# Designing an antibody against RusA

The target is the crossover junction endodeoxyribonuclease RusA, and the binder is an antibody Fv, numbered sequentially along each chain.

Target sequence: MSKLKLGEELINLTEFFMAMEPPTVTHQEHKVTIVNGRPVFYDPPELKAAKEKLIGNLYKYRIMEPYRTGVRLITKWCFPKKEHKDGEYRITKPDTDNLQKMLKDCMTLVGFWKDDALVASEITEKFWAKTPGIYIRIEEL

Starting design: VH: EVQLVESGGGLVQPGGSLRLSCAASGFTISSRYIHWVRQAPGKGLEWVARIYARSRTTRYADSVKGRFTISADTSKNTAYLQMNSLRAEDTAVYYCSRNLNPTSPALSVWGQGTLVTVSS VL: DIQMTQSPSSLSASVGDRVTITCRASQDILDFLAWYQQKPGKAPKLLIYSADDLQSGVPSRFSGSRSGTDFTLTISSLQPEDFATYYCQQADFITHTFGQGTKVEIK

Predicted structure:
């Protein structure tokens, strides 16, 4: 039995689960310091570390060609459940918008797209989970 | 009570088409994954397809890609499996099922199954 | 895709016996492993999810465990209603592969 090549349609879909403890430190505020009498904005050390961890995990799932058209980004943020029930929605910080901003910045740096403006549709949920990680799916629009 | 009820099975010739329905009650399918799992006579379980109805995200087993389409109609609280270009090896009892919770994809709710027979 | 290999394919046992069924994943699947029981003419029934969590309403004689990519279903004291076929499944967000099944028969 020969295998059919469906590369165009299969290339248009990215889906994976990153096994990791999702970061709880997010892009809330830029820190400001004074250099030569002028304000300079920078990421706090803990935010920089969270981004580096995300980039390191995302790199395992890097794609050969960045998305160049509009996409839908679907995410599930699965935080360690501790005393919560597996599958319970997380209704505490970090906020979903801050998580998504950090993730999209990191995905841009890894090369999923040239500009996160291409993410025209987002569906995101956050949970307490027995198996921590981040589910990611990208669909071309 | 949480229930799934399959319907639409029957006898069909090779190359034919059939549409299965999975009617849900006791919960809303929009927040769940709905799966189709089949079992050929005397054989084991084979996963076929699933859909997350809220986002309409789908996945298919390699054995059915291009021939089967899973869909959902949230207004009718029903999922469907459109089966085209049917082959003898598609003969099976087809179950629909639902995930346990959003972070545990194990299949906790099952229908009774519907028999599809593909034969000349 | 990942292959799920169950062993044994079948076994014979008596009421009261301790029964162990194993399932090996061809790749790391974390804790994303479920166990199902199926009796003839019936739909499968979830027993264990996430490798070792007991589903609501399932008797405590059933348990699951994981060591790397090896997963085990144990029935501590087999009851007459436990004669059935058991399936493991990779149950994660992306892939949903079943093992081939293990038939547990009365001796």
């Amino acid at each position: 039995m020969s295998k059919l090549k469906l590369g165009e349609e299969l290339i248009n879909l990215t889906e994976f689960f990153m096994a990791m403890e999702p970061p709880t430190v997010t892009h809330q505020e830029h820190k400001v310091t004074i250099v030569n009498g002028r304000p300079v904005f920078y990421d706090p050390p803990e935010l920089k570390a969270a981004k580096e961890k995300l980039i390191g995990n995302l790199y395992k799932y890097r794609i050969m060609e960045p998305y160049r058209t509009g996409v839908r980004l679907i995410t599930k943020w699965c935080f360690p459940k501790k005393e919560h029930k597996d599958g319970e929605y997380r209704i505490t910080k970090p906020d979903t918008d801050n998580l998504q901003k950090m993730l999209k910045d990191c995905m841009t740096l890894v090369g999923f797209w040239k500009d996160d403006a291409l993410v025209a549709s987002e569906i995101t949920e956050k949970f307490w989970a027995k198996t921590p990680g981040i589910y990611i799916r990208i669909e071309e629009l | 009570e949480v229930q799934l009820v399959e319907s639409g099975g029957g006898l069909v010739q090779p190359g034919g088409s059939l549409r299965l329905s999975c009617a849900a009650s006791g919960f809303t399918i929009s927040s769940r994954y709905i799966h189709w799992v089949r079992q050929a006579p005397g054989k084991g379980l084979e996963w076929v397809a699933r859909i997350y109805a809220r986002s309409r995200t789908t996945r298919y087993a390699d054995s059915v890609k291009g021939r089967f389409t899973i869909s959902a109609d949230t207004s009718k609280n029903t999922a469907y499996l459109q089966m085209n270009s049917l082959r003898a090896e598609d003969t099976a009892v087809y179950y629909c099922s639902r995930n346990l919770n959003p972070t545990s994809p194990a299949l906790s709710v099952w229908g009774q199954g519907t028999l599809v027979t593909v034969s000349s | 895709d990942i292959q799920m290999t169950q062993s044994p394919s079948s076994l014979s046992a008596s009421v009261g016996d301790r029964v162990t069924i194993t399932c090996r994943a061809s790749q790391d699947i974390l804790d994303f492993l479920a166990w199902y029981q199926q009796k003839p003419g019936k739909a499968p029934k979830l027993l264990i999810y996430s490798a070792d969590d007991l589903q609501s309403g399932v008797p405590s004689r059933f348990s699951g465990s994981r060591s790397g990519t090896d997963f085990t279903l144990t029935i501590s004291s087999l009851q007459p209603e436990d004669f059935a076929t058991y399936y493991c499944q990779q149950a994660d967000f992306i892939t949903h592969t079943f093992g081939q099944g293990t038939k547990v028969e009365i001796k």

Nothing here is measured; all structures and outcomes are computed predictions.

The starting design lies across the target's strands and neighbouring loops. Light-chain Leu30, Phe32 and Phe93 gather around target Phe17, while light-chain Asp52 and Asp53 pair with target Lys130. Heavy-chain CDR-H2 forms salt bridges to target Glu15 and Glu125, and CDR-H3 meets the target loop at Asp86 and Gly87.

## Round 1

Problem: What verdict would you give light-chain L30Q and S50D for binding the target?

Solution: Unfavourable; predicted binding goes down. Light-chain Leu30 rests against target Phe17 and Ala19, and the polar glutamine gives up most of that contact. Light-chain Asp50 keeps the backbone hydrogen bond to target Lys130 but brings a negative charge near target Asp86. Either change could be responsible, and the starting design remains the current lead.

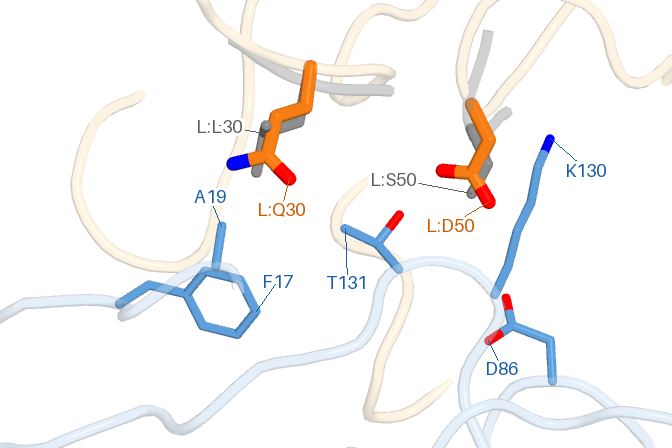
Light-chain L30Q and S50D near target Phe17, Ala19, Asp86 and Lys130, with old side chains gray, new ones orange and target residues blue. These views use one predicted model apiece and draw its polar contacts as dashes; a bond that most other predictions lack is treated as absent in the text.

## Round 2

Problem: True or false: with heavy-chain Y52N and R54T, the antibody no longer binds as well as the current lead.

Solution: False; it is predicted to bind about as well. Heavy-chain Tyr52 loses its hydrogen bond to target Glu125, and heavy-chain Arg54 its salt bridge to the same residue. Neither shorter replacement finds a lasting partner, suggesting that these bonds contribute little. The changes are not kept.

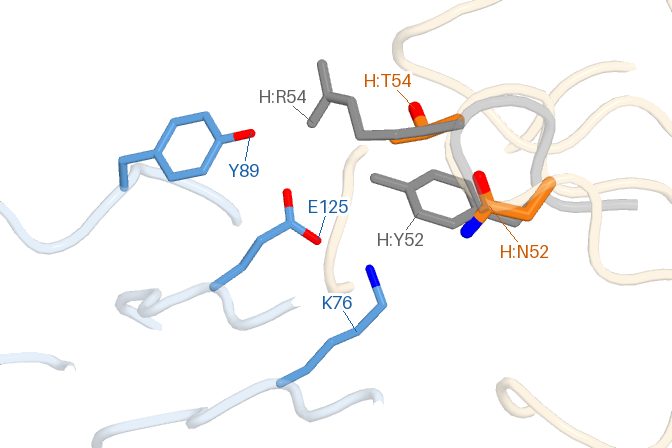
Heavy-chain Y52N and R54T near target Lys76, Tyr89 and Glu125.

## Round 3

Problem: Does the antibody bind better with heavy-chain T103I and light-chain S50H?

Solution: Yes, predicted binding is better. Heavy-chain Ile103 gives up threonine's hydrogen bonds to target Asp86 and Gly87, but still lies against Gly87, Phe127 and Ala129 and now reaches Cys78. This largely nonpolar target patch plausibly prefers isoleucine. Nearby, the heavy-chain Pro102 backbone gains a hydrogen bond to target Lys76. Light-chain His50 meets target Lys130 as serine does, though it may also contribute. Both changes enter the current lead.

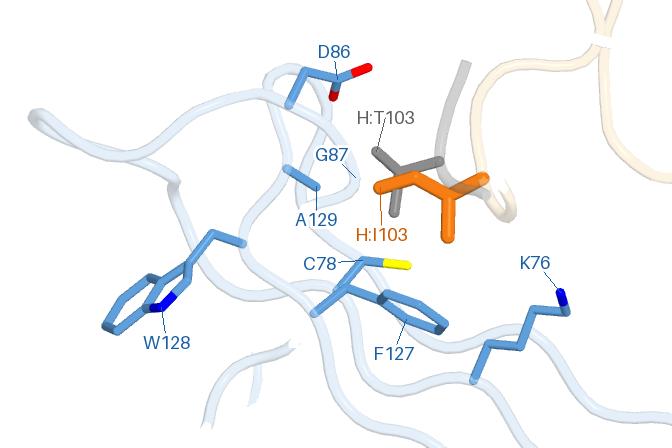
Heavy-chain T103I among target Cys78, Gly87, Phe127 and Ala129.

## Round 4

Problem: What is your verdict on heavy-chain R54G and T58I?

Solution: Neutral; computed binding is flat. Removing the heavy-chain Arg54 side chain breaks its links to target Tyr89 and Glu125. Heavy-chain Ile58 only grazes target Arg137, without the earlier backbone hydrogen bond. These CDR-H2 contacts appear dispensable, and the current lead stands.

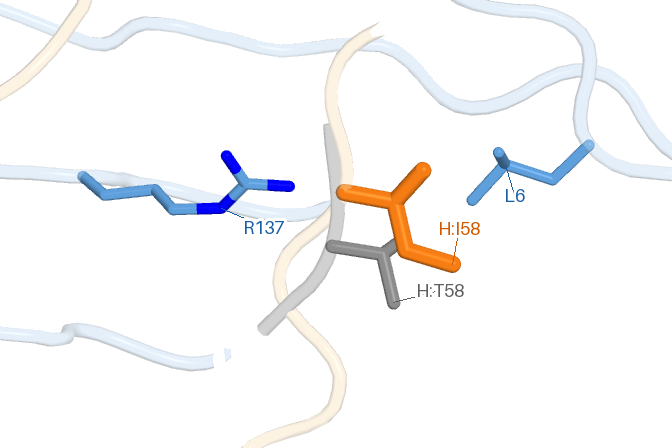
Heavy-chain T58I near target Leu6 and Arg137.

## Round 5

Problem: True or false: heavy-chain R54N and light-chain D31G leave the antibody binding less well than the current lead.

Solution: False; modelled binding is about the same. Heavy-chain Asn54 trades the salt bridge with target Glu125 for a hydrogen bond and lets go of target Tyr89. Light-chain Gly31 lacks aspartate's hydrogen bond to target Thr131. Water competes for such polar groups, which may explain the indifference. Neither change is kept.

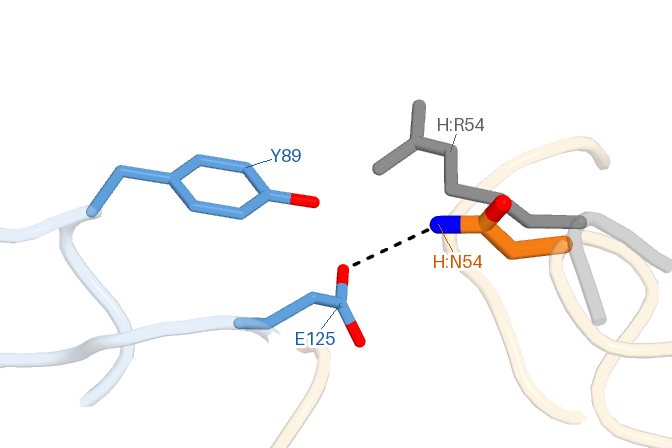
Heavy-chain R54N near target Tyr89 and Glu125.

## Round 6

Problem: Does the antibody bind better with light-chain F32A and D53P?

Solution: No, it is predicted to bind far worse. The ring of light-chain Phe32 lies against target Phe17 and Thr131, contacts that alanine cannot maintain. Light-chain Pro53 still touches target Lys130 but has no charge for the salt bridge. Lost aromatic packing, lost charge pairing or a constrained backbone could each matter. Both changes are dropped.

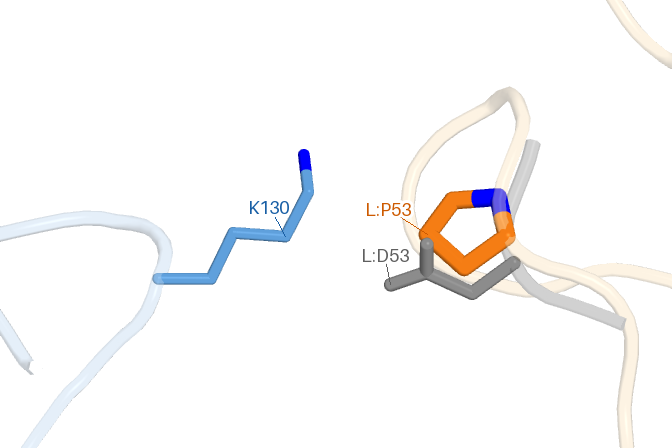
Light-chain D53P beside target Lys130.

## Round 7

Problem: How would you judge light-chain F93Y and I94E for binding?

Solution: Unfavourable; expected binding falls. In CDR-L3, light-chain Tyr93 retains contact with target Phe17 and Tyr135 but loses Lys76. Light-chain Glu94 loses isoleucine's contact with target Tyr135 and sets an acid against target Glu15 and Phe16. This surface seems to prefer nonpolar partners, though the two effects cannot be separated. The current lead stays.

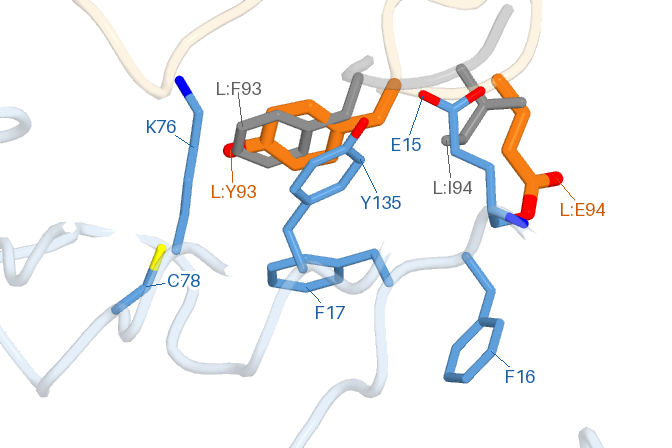
Light-chain F93Y and I94E near target Glu15, Phe16, Phe17, Lys76 and Tyr135.

## Round 8

Problem: True or false: with heavy-chain S55D and P105Y, binding falls short of the current lead's.

Solution: False; predicted binding is now better. Heavy-chain Pro105 has no stable partner, whereas tyrosine reaches target Lys76 with a hydrogen bond, as heavy-chain Tyr33 and Tyr52 stop packing against that lysine. Heavy-chain Asp55 touches target Ile74 and Ile123, as serine does. The new bond is a plausible explanation, but neither change is tested alone. Both are carried forward.

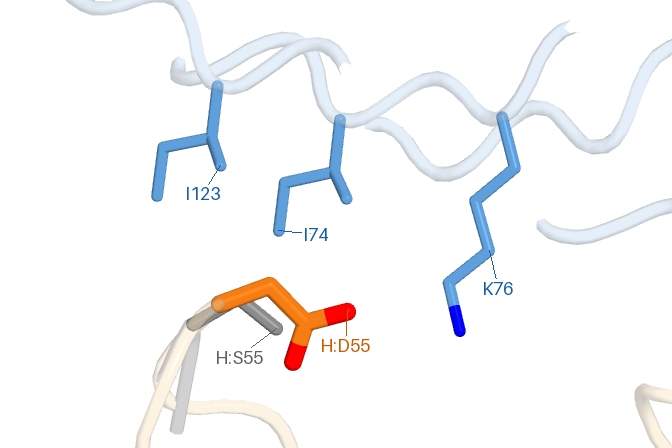
Heavy-chain S55D near target Ile74, Lys76 and Ile123.

## Round 9

Problem: Do heavy-chain N101Y and light-chain H50D make the antibody bind better?

Solution: No, computed binding is far worse. Heavy-chain Asn101 hydrogen-bonds to both the backbone and side chain of target Asp86, and the bulkier tyrosine loses the backbone bond. Light-chain Asp50 replaces histidine's packing against that same residue with a like charge, so repulsion is a suspect, as in round 1. Neither change is kept.

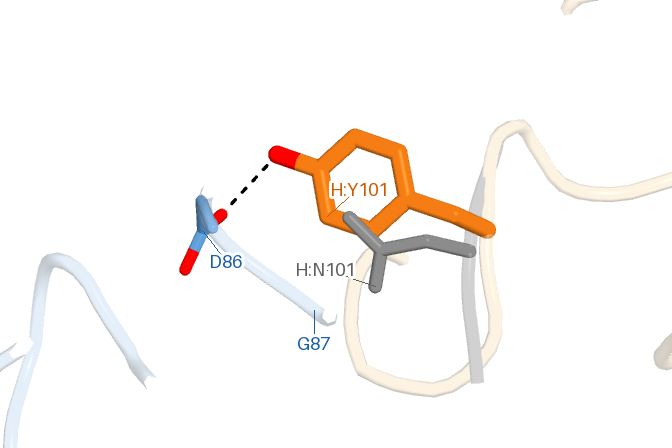
Heavy-chain N101Y beside target Asp86 and Gly87.

## Round 10

Problem: What verdict would you give heavy-chain Y52E and I103P?

Solution: Unfavourable; modelled binding goes down. Where tyrosine only brushes the target, heavy-chain Glu52 forms a salt bridge to target Lys76 but sits near the acidic target Glu125. Heavy-chain Pro103 loses isoleucine's contacts with target Gly87 and Phe127, and heavy-chain Asn101 loses its bonds to target Asp86, perhaps because proline reshapes CDR-H3. The current lead stands.

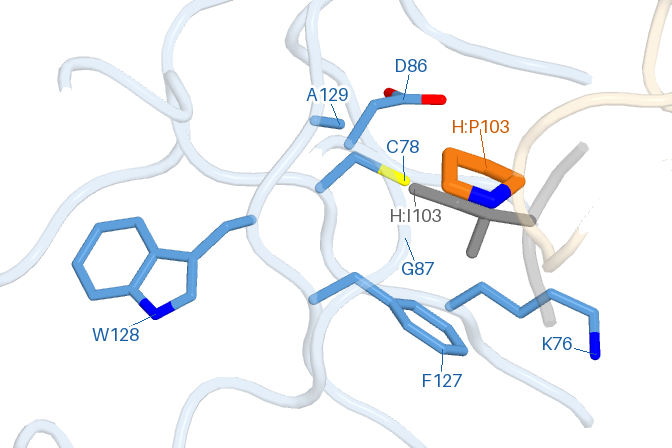
Heavy-chain I103P among target Cys78, Asp86, Gly87, Phe127 and Ala129.

## Round 11

Problem: True or false: with heavy-chain R54P and N101I, the antibody no longer binds as well as the current lead.

Solution: True; it is predicted to bind far less well. The heavy-chain Ile101 side chain touches target Asp86 but cannot hydrogen-bond to it, and other CDR-H3 contacts with target Lys76 and Cys78 disappear. Heavy-chain Pro54 loses arginine's bond to target Tyr89. Earlier replacements of that arginine are tolerated, so losing the asparagine is the likelier cause, although proline may add strain. Both changes are dropped.

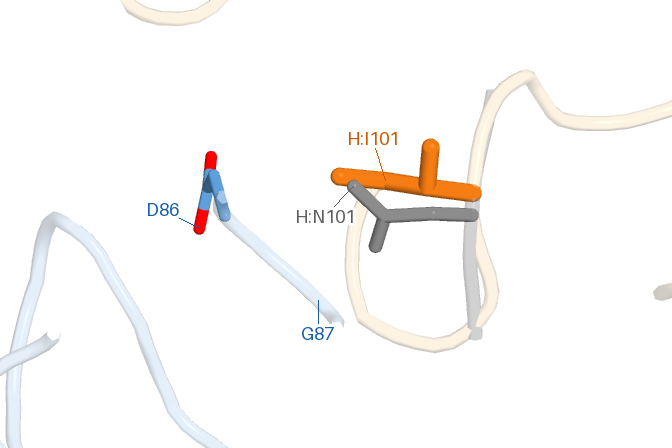
Heavy-chain N101I beside target Asp86 and Gly87.

## Round 12

Problem: Does the antibody bind better with heavy-chain T57L and light-chain D52E?

Solution: No, predicted binding is about the same. Heavy-chain Leu57 keeps threonine's contact with target Arg137 and adds target Ile74. Light-chain Glu52, despite having aspartate's charge, loses the salt bridge to target Lys130. The effects may cancel, or both may be small. The current lead is unchanged.

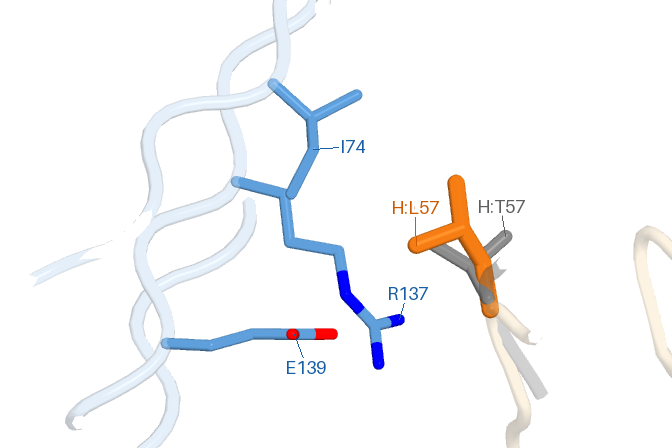
Heavy-chain T57L near target Ile74, Arg137 and Glu139.

## Round 13

Problem: What is your verdict on heavy-chain S104N and light-chain H50Y?

Solution: Favourable; computed binding goes up. Light-chain Tyr50 still rests against target Asp86 and Lys130, exchanging a backbone hydrogen bond to the lysine for a hydrogen bond to the aspartate. Heavy-chain Asn104, like serine, only skims target Asp86. The contacts point to tyrosine, a neutral donor suited to an acid, without isolating its effect. Both changes join the current lead.

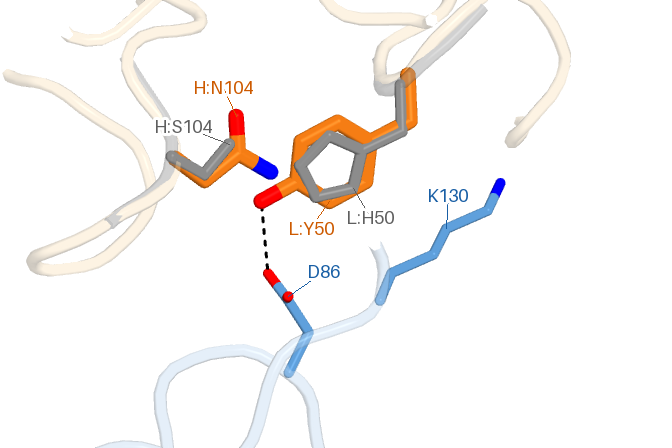
Light-chain H50Y and heavy-chain S104N near target Asp86 and Lys130.

## Round 14

Problem: True or false: heavy-chain R59L and light-chain Y50N leave binding weaker than the current lead's.

Solution: True; the antibody is expected to bind less well. Heavy-chain Leu59 removes a like charge near target Arg137 but sacrifices the salt bridge to target Glu15. Light-chain Asn50 still hydrogen-bonds to target Asp86, yet lacks the ring that packs against it. Either loss may count, and neither change is kept.

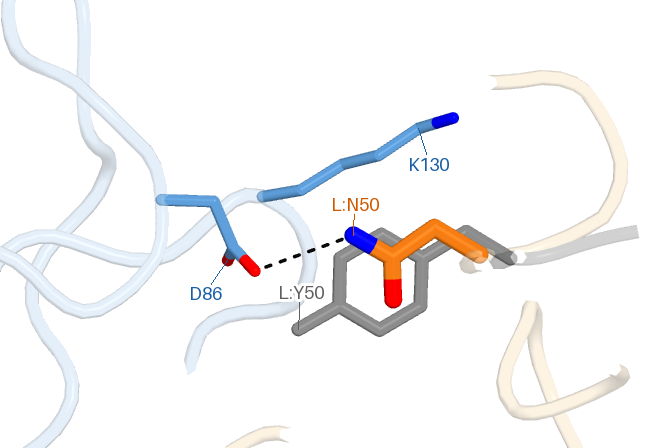
Light-chain Y50N near target Asp86 and Lys130.

## What RusA wants from a binder

The best design comes from round 13 and carries heavy-chain S55D, T103I, S104N and P105Y with light-chain S50Y. It is predicted to bind far better than the start, with a confidently modelled interface.

Final design: VH: EVQLVESGGGLVQPGGSLRLSCAASGFTISSRYIHWVRQAPGKGLEWVARIYARDRTTRYADSVKGRFTISADTSKNTAYLQMNSLRAEDTAVYYCSRNLNPINYALSVWGQGTLVTVSS VL: DIQMTQSPSSLSASVGDRVTITCRASQDILDFLAWYQQKPGKAPKLLIYYADDLQSGVPSRFSGSRSGTDFTLTISSLQPEDFATYYCQQADFITHTFGQGTKVEIK

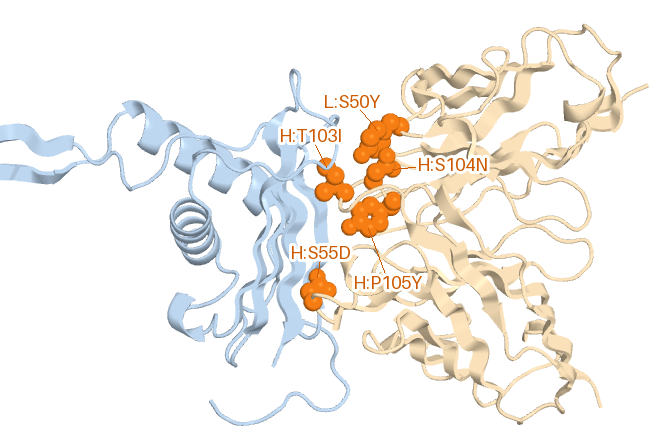
The final complex, with the target pale blue, the binder pale orange and side chains that differ from the start as orange spheres.

Because the changes come in pairs, preferences at single positions are inferences. Around target Asp86, the predictions favour neutral hydrogen-bond donors: heavy-chain Asn101 and light-chain Tyr50. They also favour hydrophobic heavy-chain Ile103 against target Cys78 and Phe127, and heavy-chain Tyr105 reaching target Lys76. The target surface around Phe17 and Tyr135 appears to want nonpolar side chains at light-chain positions 30, 32, 93 and 94. Salt bridges from heavy-chain Arg59 to target Glu15 and from light-chain Asp53 to target Lys130 look worth keeping, while bonds to target Glu125 seem optional.

The predictions argue against aspartate at light-chain position 50, bulky or nonpolar replacements for heavy-chain Asn101, proline at the contact positions where it is tried, and smaller or more polar residues in the light-chain hydrophobic cluster.